# Mutating a minibinder against lumazine synthase

A tyrosine, with its broad ring and hydrogen-bonding hydroxyl, stood out on a helical face of the target, 6,7-dimethyl-8-ribityllumazine synthase. Around it lay leucines, a glutamine, a histidine and several charged side chains.

Target sequence: MTISLGFVIAEFNRDLTYQMELLGREHAEFLGATVKETILVPGVFDMPLAIKKLCQREDIDAVVTIGSVIEGETDHDQVVMQHAARKIMDLSLEFNKPVTLGIPGPGMTRMAAHERVDYAKRAVEAAVKLVRRL

Starting binder, 69 residues: MSVLEVLAKLMEEIEEGGKNVNVEEVFEFLRSKGVSAEDFNALYIGKYSDDPEKKARADAIKARLKAQE

Here is the predicted structure of the unmutated complex.
Amino acid sequence: MTISLGFVIAEFNRDLTYQMELLGREHAEFLGATVKETILVPGVFDMPLAIKKLCQREDIDAVVTIGSVIEGETDHDQVVMQHAARKIMDLSLEFNKPVTLGIPGPGMTRMAAHERVDYAKRAVEAAVKLVRRL
Amino acid sequence: MSVLEVLAKLMEEIEEGGKNVNVEEVFEFLRSKGVSAEDFNALYIGKYSDDPEKKARADAIKARLKAQE
């Protein structure tokens, strides 16, 4: 009936991720979904355990990840994003639940990051669609 | 402090790394005054972009907020 989402949100670049969180919550409400729990983690690299915790809950149908990976803020932004994206896909398969990617980057300027805050909406939309279709 | 002054101060703090501001508190204050996340984002883009359309969008938002004061 009502699709229940869990959010995992990076605190790194919180000025951007808070905007993205608000946009994601508004879109979830528009689609008739409920955000049952939100877990804040320090950075994108720290997401996997939080994703697993939410995926283990029977009352959460999908997990949405929200982050912003801007060039030059870490020497390893490419590596962080590559590993995070791979692990997100692995966890989705392990728990048989959608885990969607609302994390623009790597290699973007701060201006580009502001232009891409709507990625949170897209990740929410994808999660809802996947729950409905699969 | 006016909404426009709070916005200008927040944008300056973000440019300087954002470490001296409680971002969530400021955004919630701004939302209570009719500044959505989309409004703030468009204002930020317009301030730092060379694109005339993005600057015009930001100017329209500023005009609306000034009229509400």

All structures and binding effects here were predicted, not measured, and may be mistaken. Target residues are always labelled as such; all others belong to the binder.

At the start, binder helix 2 lay across target D15, Y18, Q19 and L22, while helix 3 reached target L23, M111 and H114. Each trial mutated the reference, meaning the best design so far, and was judged against it.

Trial 1. Y44→D with I45→P was predicted to be deleterious. Both original residues had rested against target H114, and I45 also met target M111 and E115. The variant had no reliable binding pose. Aspartate removed an aromatic surface and proline may have distorted helix 3, but their effects could not be separated.

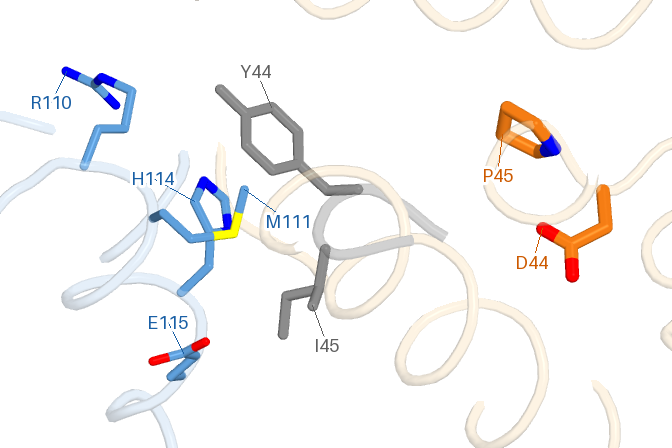
Y44→D and I45→P are overlaid on the earlier pose, with old side chains gray, new ones orange, and target R110, M111, H114 and E115 blue. Each close-up shows one of several predicted models, with close polar atoms joined by dashes; the discussion ignores those that don't recur across predictions.

Trial 2. E15→K was expected to enhance affinity greatly, and the variant became the reference. On helix 1, E15 had made no steady contact, and lysine only grazed target R110. Elsewhere, F27 gained packing against target L22, while E28, A37 and E38 lost some of theirs. Reversing the charge may have suited the site's acidic residues, but the contacts did not explain so large a gain.

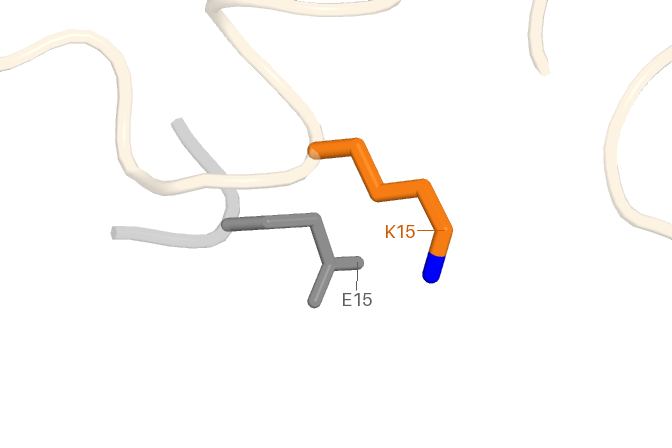
E15→K is shown with no target residue close enough to draw.

Trial 3. With F27→Y and R31→I, the modelled interface deteriorated sharply. On helix 2, Y27 still lay against target Y18 and L22, but hydrogen-bonded to target Q19 where phenylalanine had packed. I31 retained arginine's contact with target L22, and I45 lost target M111. Burying a hydroxyl or removing a positive charge may have cost more than new hydrogen bonding returned.

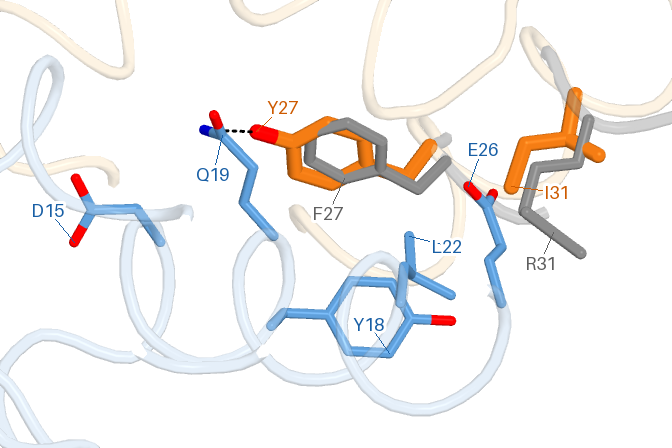
F27→Y and R31→I appear with target D15, Y18, Q19, L22 and E26.

Trial 4. Y44→D with K47→F was expected to reduce affinity greatly. On helix 3, Y44 had leaned on target H114, whereas K47 had no steady partner. The variant could not be placed with confidence. Losing the tyrosine was the more obvious suspect, although an exposed phenylalanine could also have hurt.

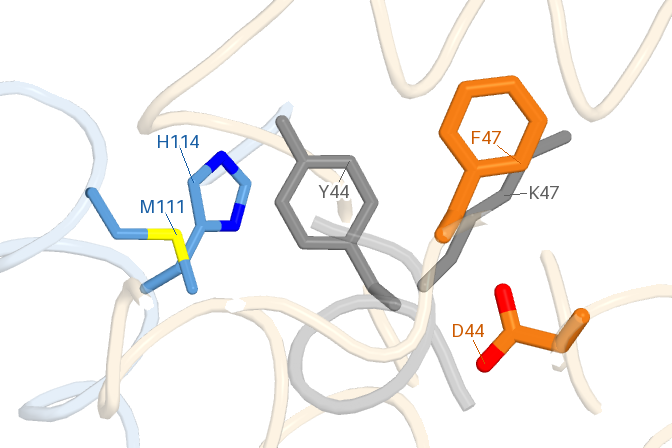
Y44→D and K47→F are overlaid on the earlier pose beside target M111 and H114.

Trial 5. F27→L was predicted to be strongly deleterious. Phenylalanine had spanned target Y18, Q19 and L22, but leucine reached only the tyrosine. In this pose, the smaller side chain apparently could not cover the same surface.

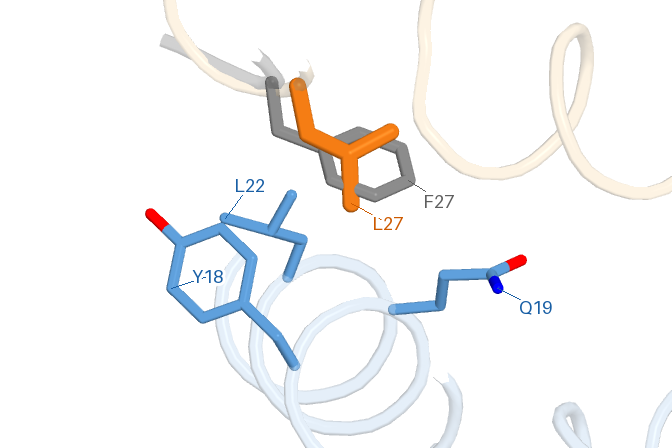
F27→L is shown against target Y18, Q19 and L22.

Trial 6. After K15→G and A37→Y, the modelled interface deteriorated severely, leaving no dependable pose. K15 had only brushed target R110, while A37 on helix 3 had nestled against target L22 and L23. Tyrosine may have been too bulky for that space, and flexible glycine may have loosened helix 1.

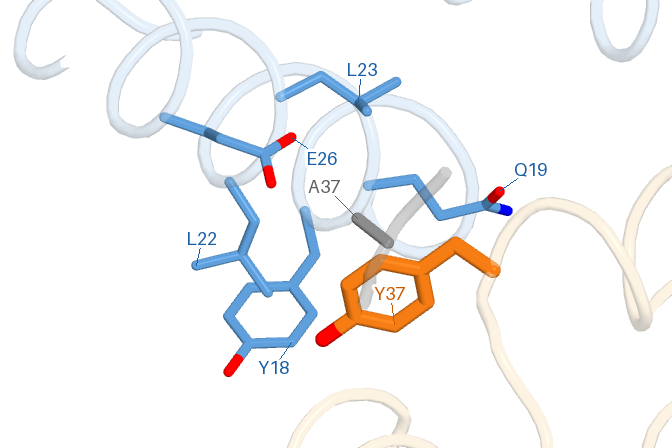
A37→Y appears among target Y18, Q19, L22, L23 and E26.

Trial 7. E38→L with I45→H was expected to reduce affinity substantially. Position 38 on helix 3 traded a salt bridge with target K121 for packing against target L23. Compared with isoleucine, H45 lost target M111, kept target E115, and met target H114 through packing and a hydrogen bond to its backbone. K54 also lost its salt bridge to target E115. The new contacts probably failed to repay the lost charge pairs.

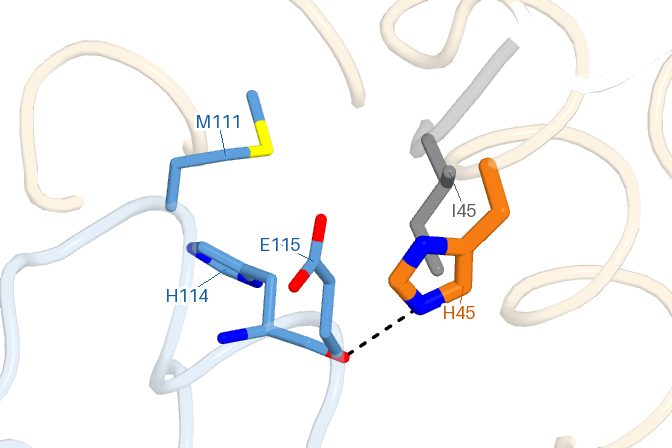
I45→H is shown with target M111, H114 and E115.

Trial 8. Y44→D alone was predicted to be highly deleterious. Without the ring against target H114, no trustworthy pose emerged, suggesting that a short carboxylate could not replace that packing surface. This mutation could thus have accounted for trials 1 and 4, though its partners there were not shown to be harmless.

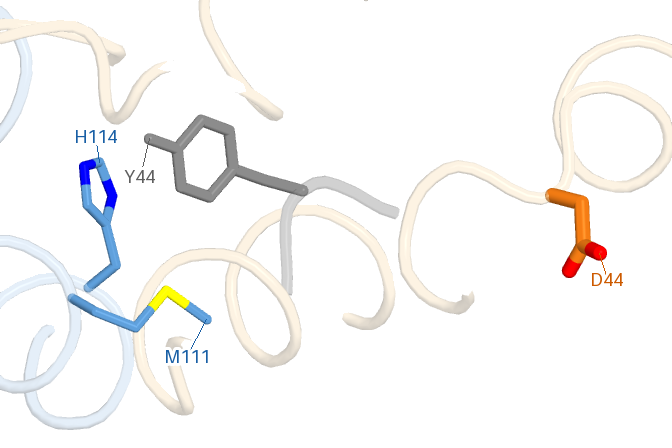
Y44→D is overlaid on the earlier pose near target M111 and H114.

Trial 9. With F27→L and D39→E, the modelled interface improved greatly, and both mutations joined K15 in the reference. The binder shifted, so that L27 met target L22 and R25, where phenylalanine had covered target Y18, Q19 and L22. I14 and the loop residue V21 now packed against target Y18, which also hydrogen-bonded to the V21 backbone. V23 left target D15, and E24 left target R14 and Y18. Only D39→E, on helix 3, distinguished this variant from trial 5, so it mattered alongside leucine, perhaps by favoring the new pose. Neither residue at position 39 touched the target steadily, leaving the mechanism unexplained.

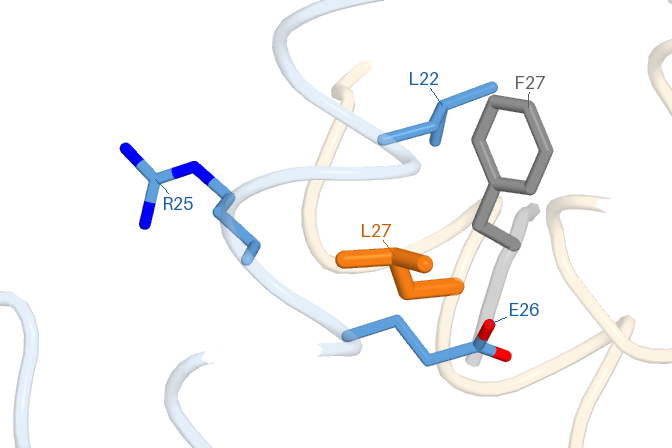
F27→L appears with target L22, R25 and E26, with the old binder overlaid on the new pose.

Trial 10. A37→W with I45→L was expected to reduce affinity sharply. A37 had fitted against target L22, L23 and E26, its backbone hydrogen-bonding to the glutamate, and I45 had touched target H114. No convincing pose remained. Crowding by tryptophan seemed likely, echoing trial 6, but neither trial changed position 37 alone.

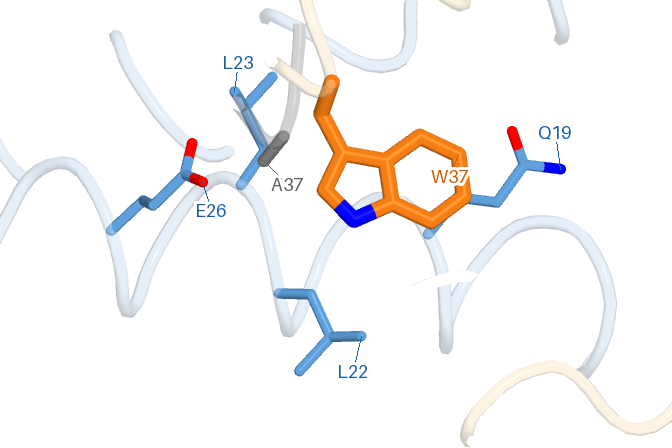
A37→W is shown beside target Q19, L22, L23 and E26.

Trial 11. V21→A was predicted to be strongly deleterious. Alanine kept neither valine's packing nor its backbone hydrogen bond with target Y18, and I14 and V23 lost that ring too. The binder shifted, recovering older contacts with target R14 and D15. Valine's branched side chain had probably helped hold the loop against the tyrosine.

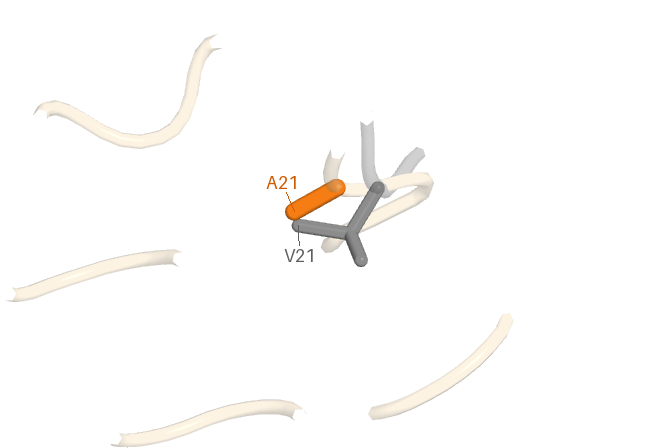
V21→A is shown with the old binder overlaid on the new pose and no target residue near enough to draw.

Trial 12. With L27→V and K54→G, the modelled interface deteriorated greatly, and its pose became uncertain. L27 had contacted target L22 and R25, while K54 on helix 4 had formed a salt bridge with target E115. Valine has less reach and glycine cannot pair charges, so either could have been responsible.

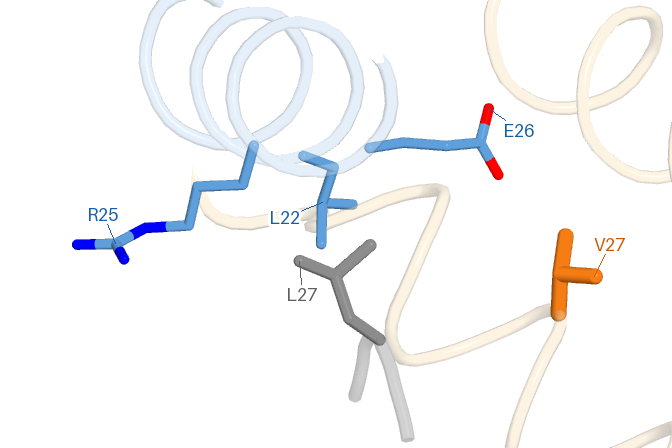
L27→V is overlaid on the earlier pose with target L22, R25 and E26.

Trial 13. V21→M was expected to reduce affinity greatly. Valine had sat against target Y18, but methionine yielded no reliable placement. Together with trial 11, this suggested that the loop needed a particular size and shape, since both a smaller and a longer nonpolar side chain fared poorly.

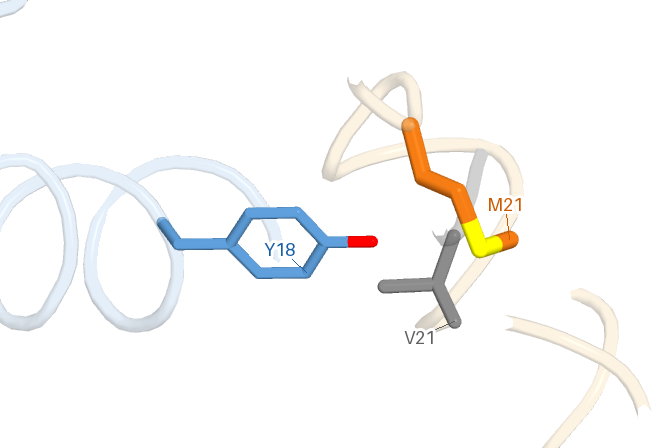
V21→M is overlaid on the earlier pose next to target Y18.

Trial 14. V23→F was predicted to be highly deleterious. On helix 2, phenylalanine kept valine's packing against target Y18, E21 and L22 and added target R25. However, V21 lost its hydrogen bond to target Y18, V26 lost target L22, and L27 lost target R25. The larger ring seemed to gain contact at its neighbors' expense.

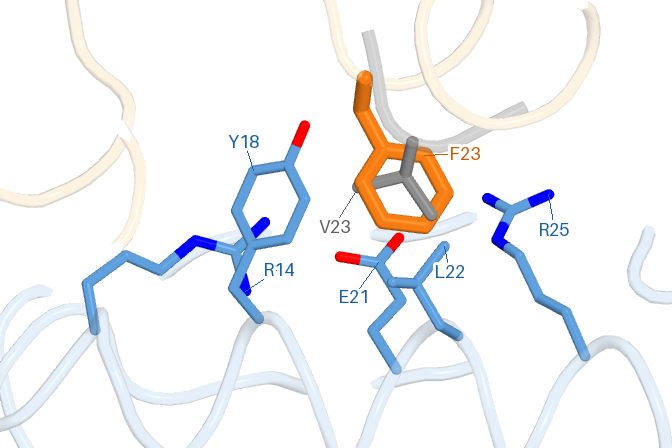
V23→F appears among target R14, Y18, E21, L22 and R25.

Trial 15. After G18→V, the modelled interface deteriorated sharply. The loop glycine had lightly touched target Y18, whereas valine made no steady contact. That small loss hardly explained the outcome; the loop may have needed backbone angles that glycine adopts easily and valine resists.

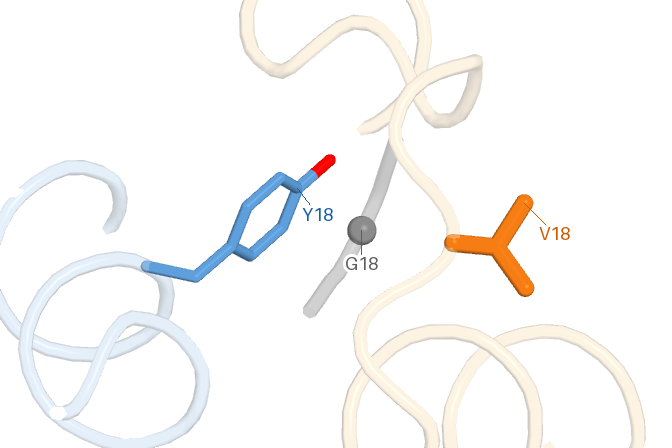
G18→V in the binder is shown with target Y18.

Trial 16. I45→R was expected to reduce affinity substantially. Isoleucine had packed against target H114, and the arginine variant found no dependable pose. Despite the nearby target E115, a long, charged side chain apparently could not substitute for compact nonpolar packing.

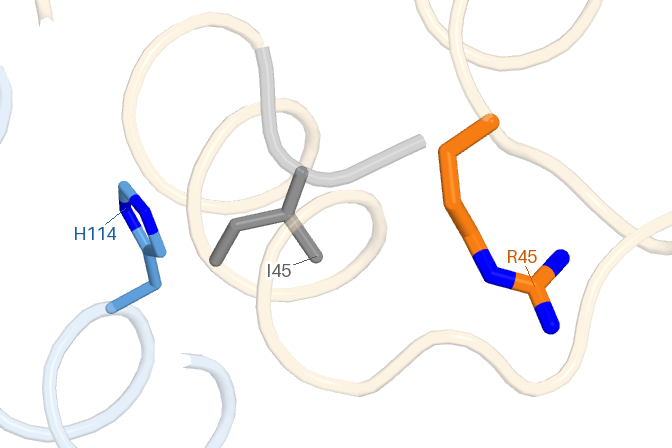
I45→R is overlaid on the earlier pose beside target H114.

Trial 17. I14→R was predicted to be strongly deleterious. From helix 1, isoleucine had contacted target D15 and Y18; with arginine, the binder could not be positioned confidently. Close packing here probably mattered more than a possible charge pair with the aspartate.

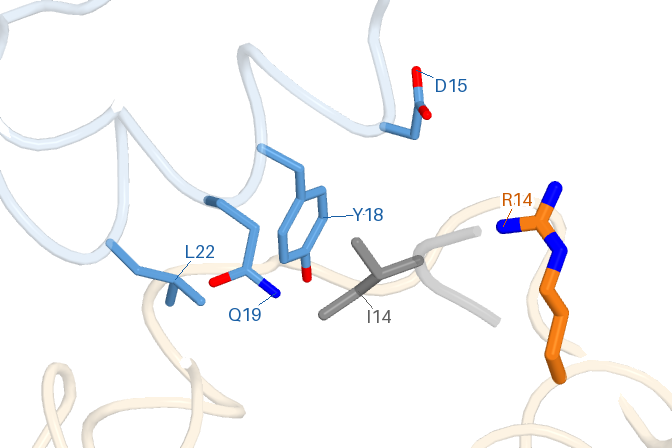
I14→R is overlaid on the earlier pose with target D15, Y18, Q19 and L22.

The best design overall came from trial 9 and carried E15→K, F27→L and D39→E. Its interface was confidently modelled and predicted to be far better than the starting one.

Final sequence: MSVLEVLAKLMEEIKEGGKNVNVEEVLEFLRSKGVSAEEFNALYIGKYSDDPEKKARADAIKARLKAQE

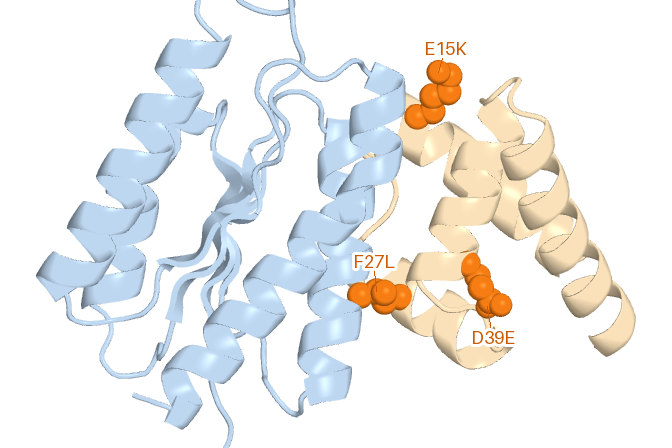
The final complex shows the target in pale blue and the binder in pale orange, with side chains changed from the start as orange spheres.

The predictions favored a binder that gathered compact nonpolar residues around target Y18 and L22. I14, V21 and V23 surrounded the tyrosine, the valines adding backbone hydrogen bonds, while V23, V26, L27, A37 and F40 covered the leucine. Aromatic Y44 and branched I45 packed against target H114, and F40, N41 and Y44 met target Q19. Salt bridges linked E24, R31, E38 and K54 to target R25, E29, K121 and E115, respectively. With little or no direct contact, K15 and G18 were also favored, as was E39 alongside L27, a leucine that did poorly without it. The predictions argued against charged replacements at positions 14, 44 and 45, resizing V21, and adding bulk at position 23 or, less certainly, position 37.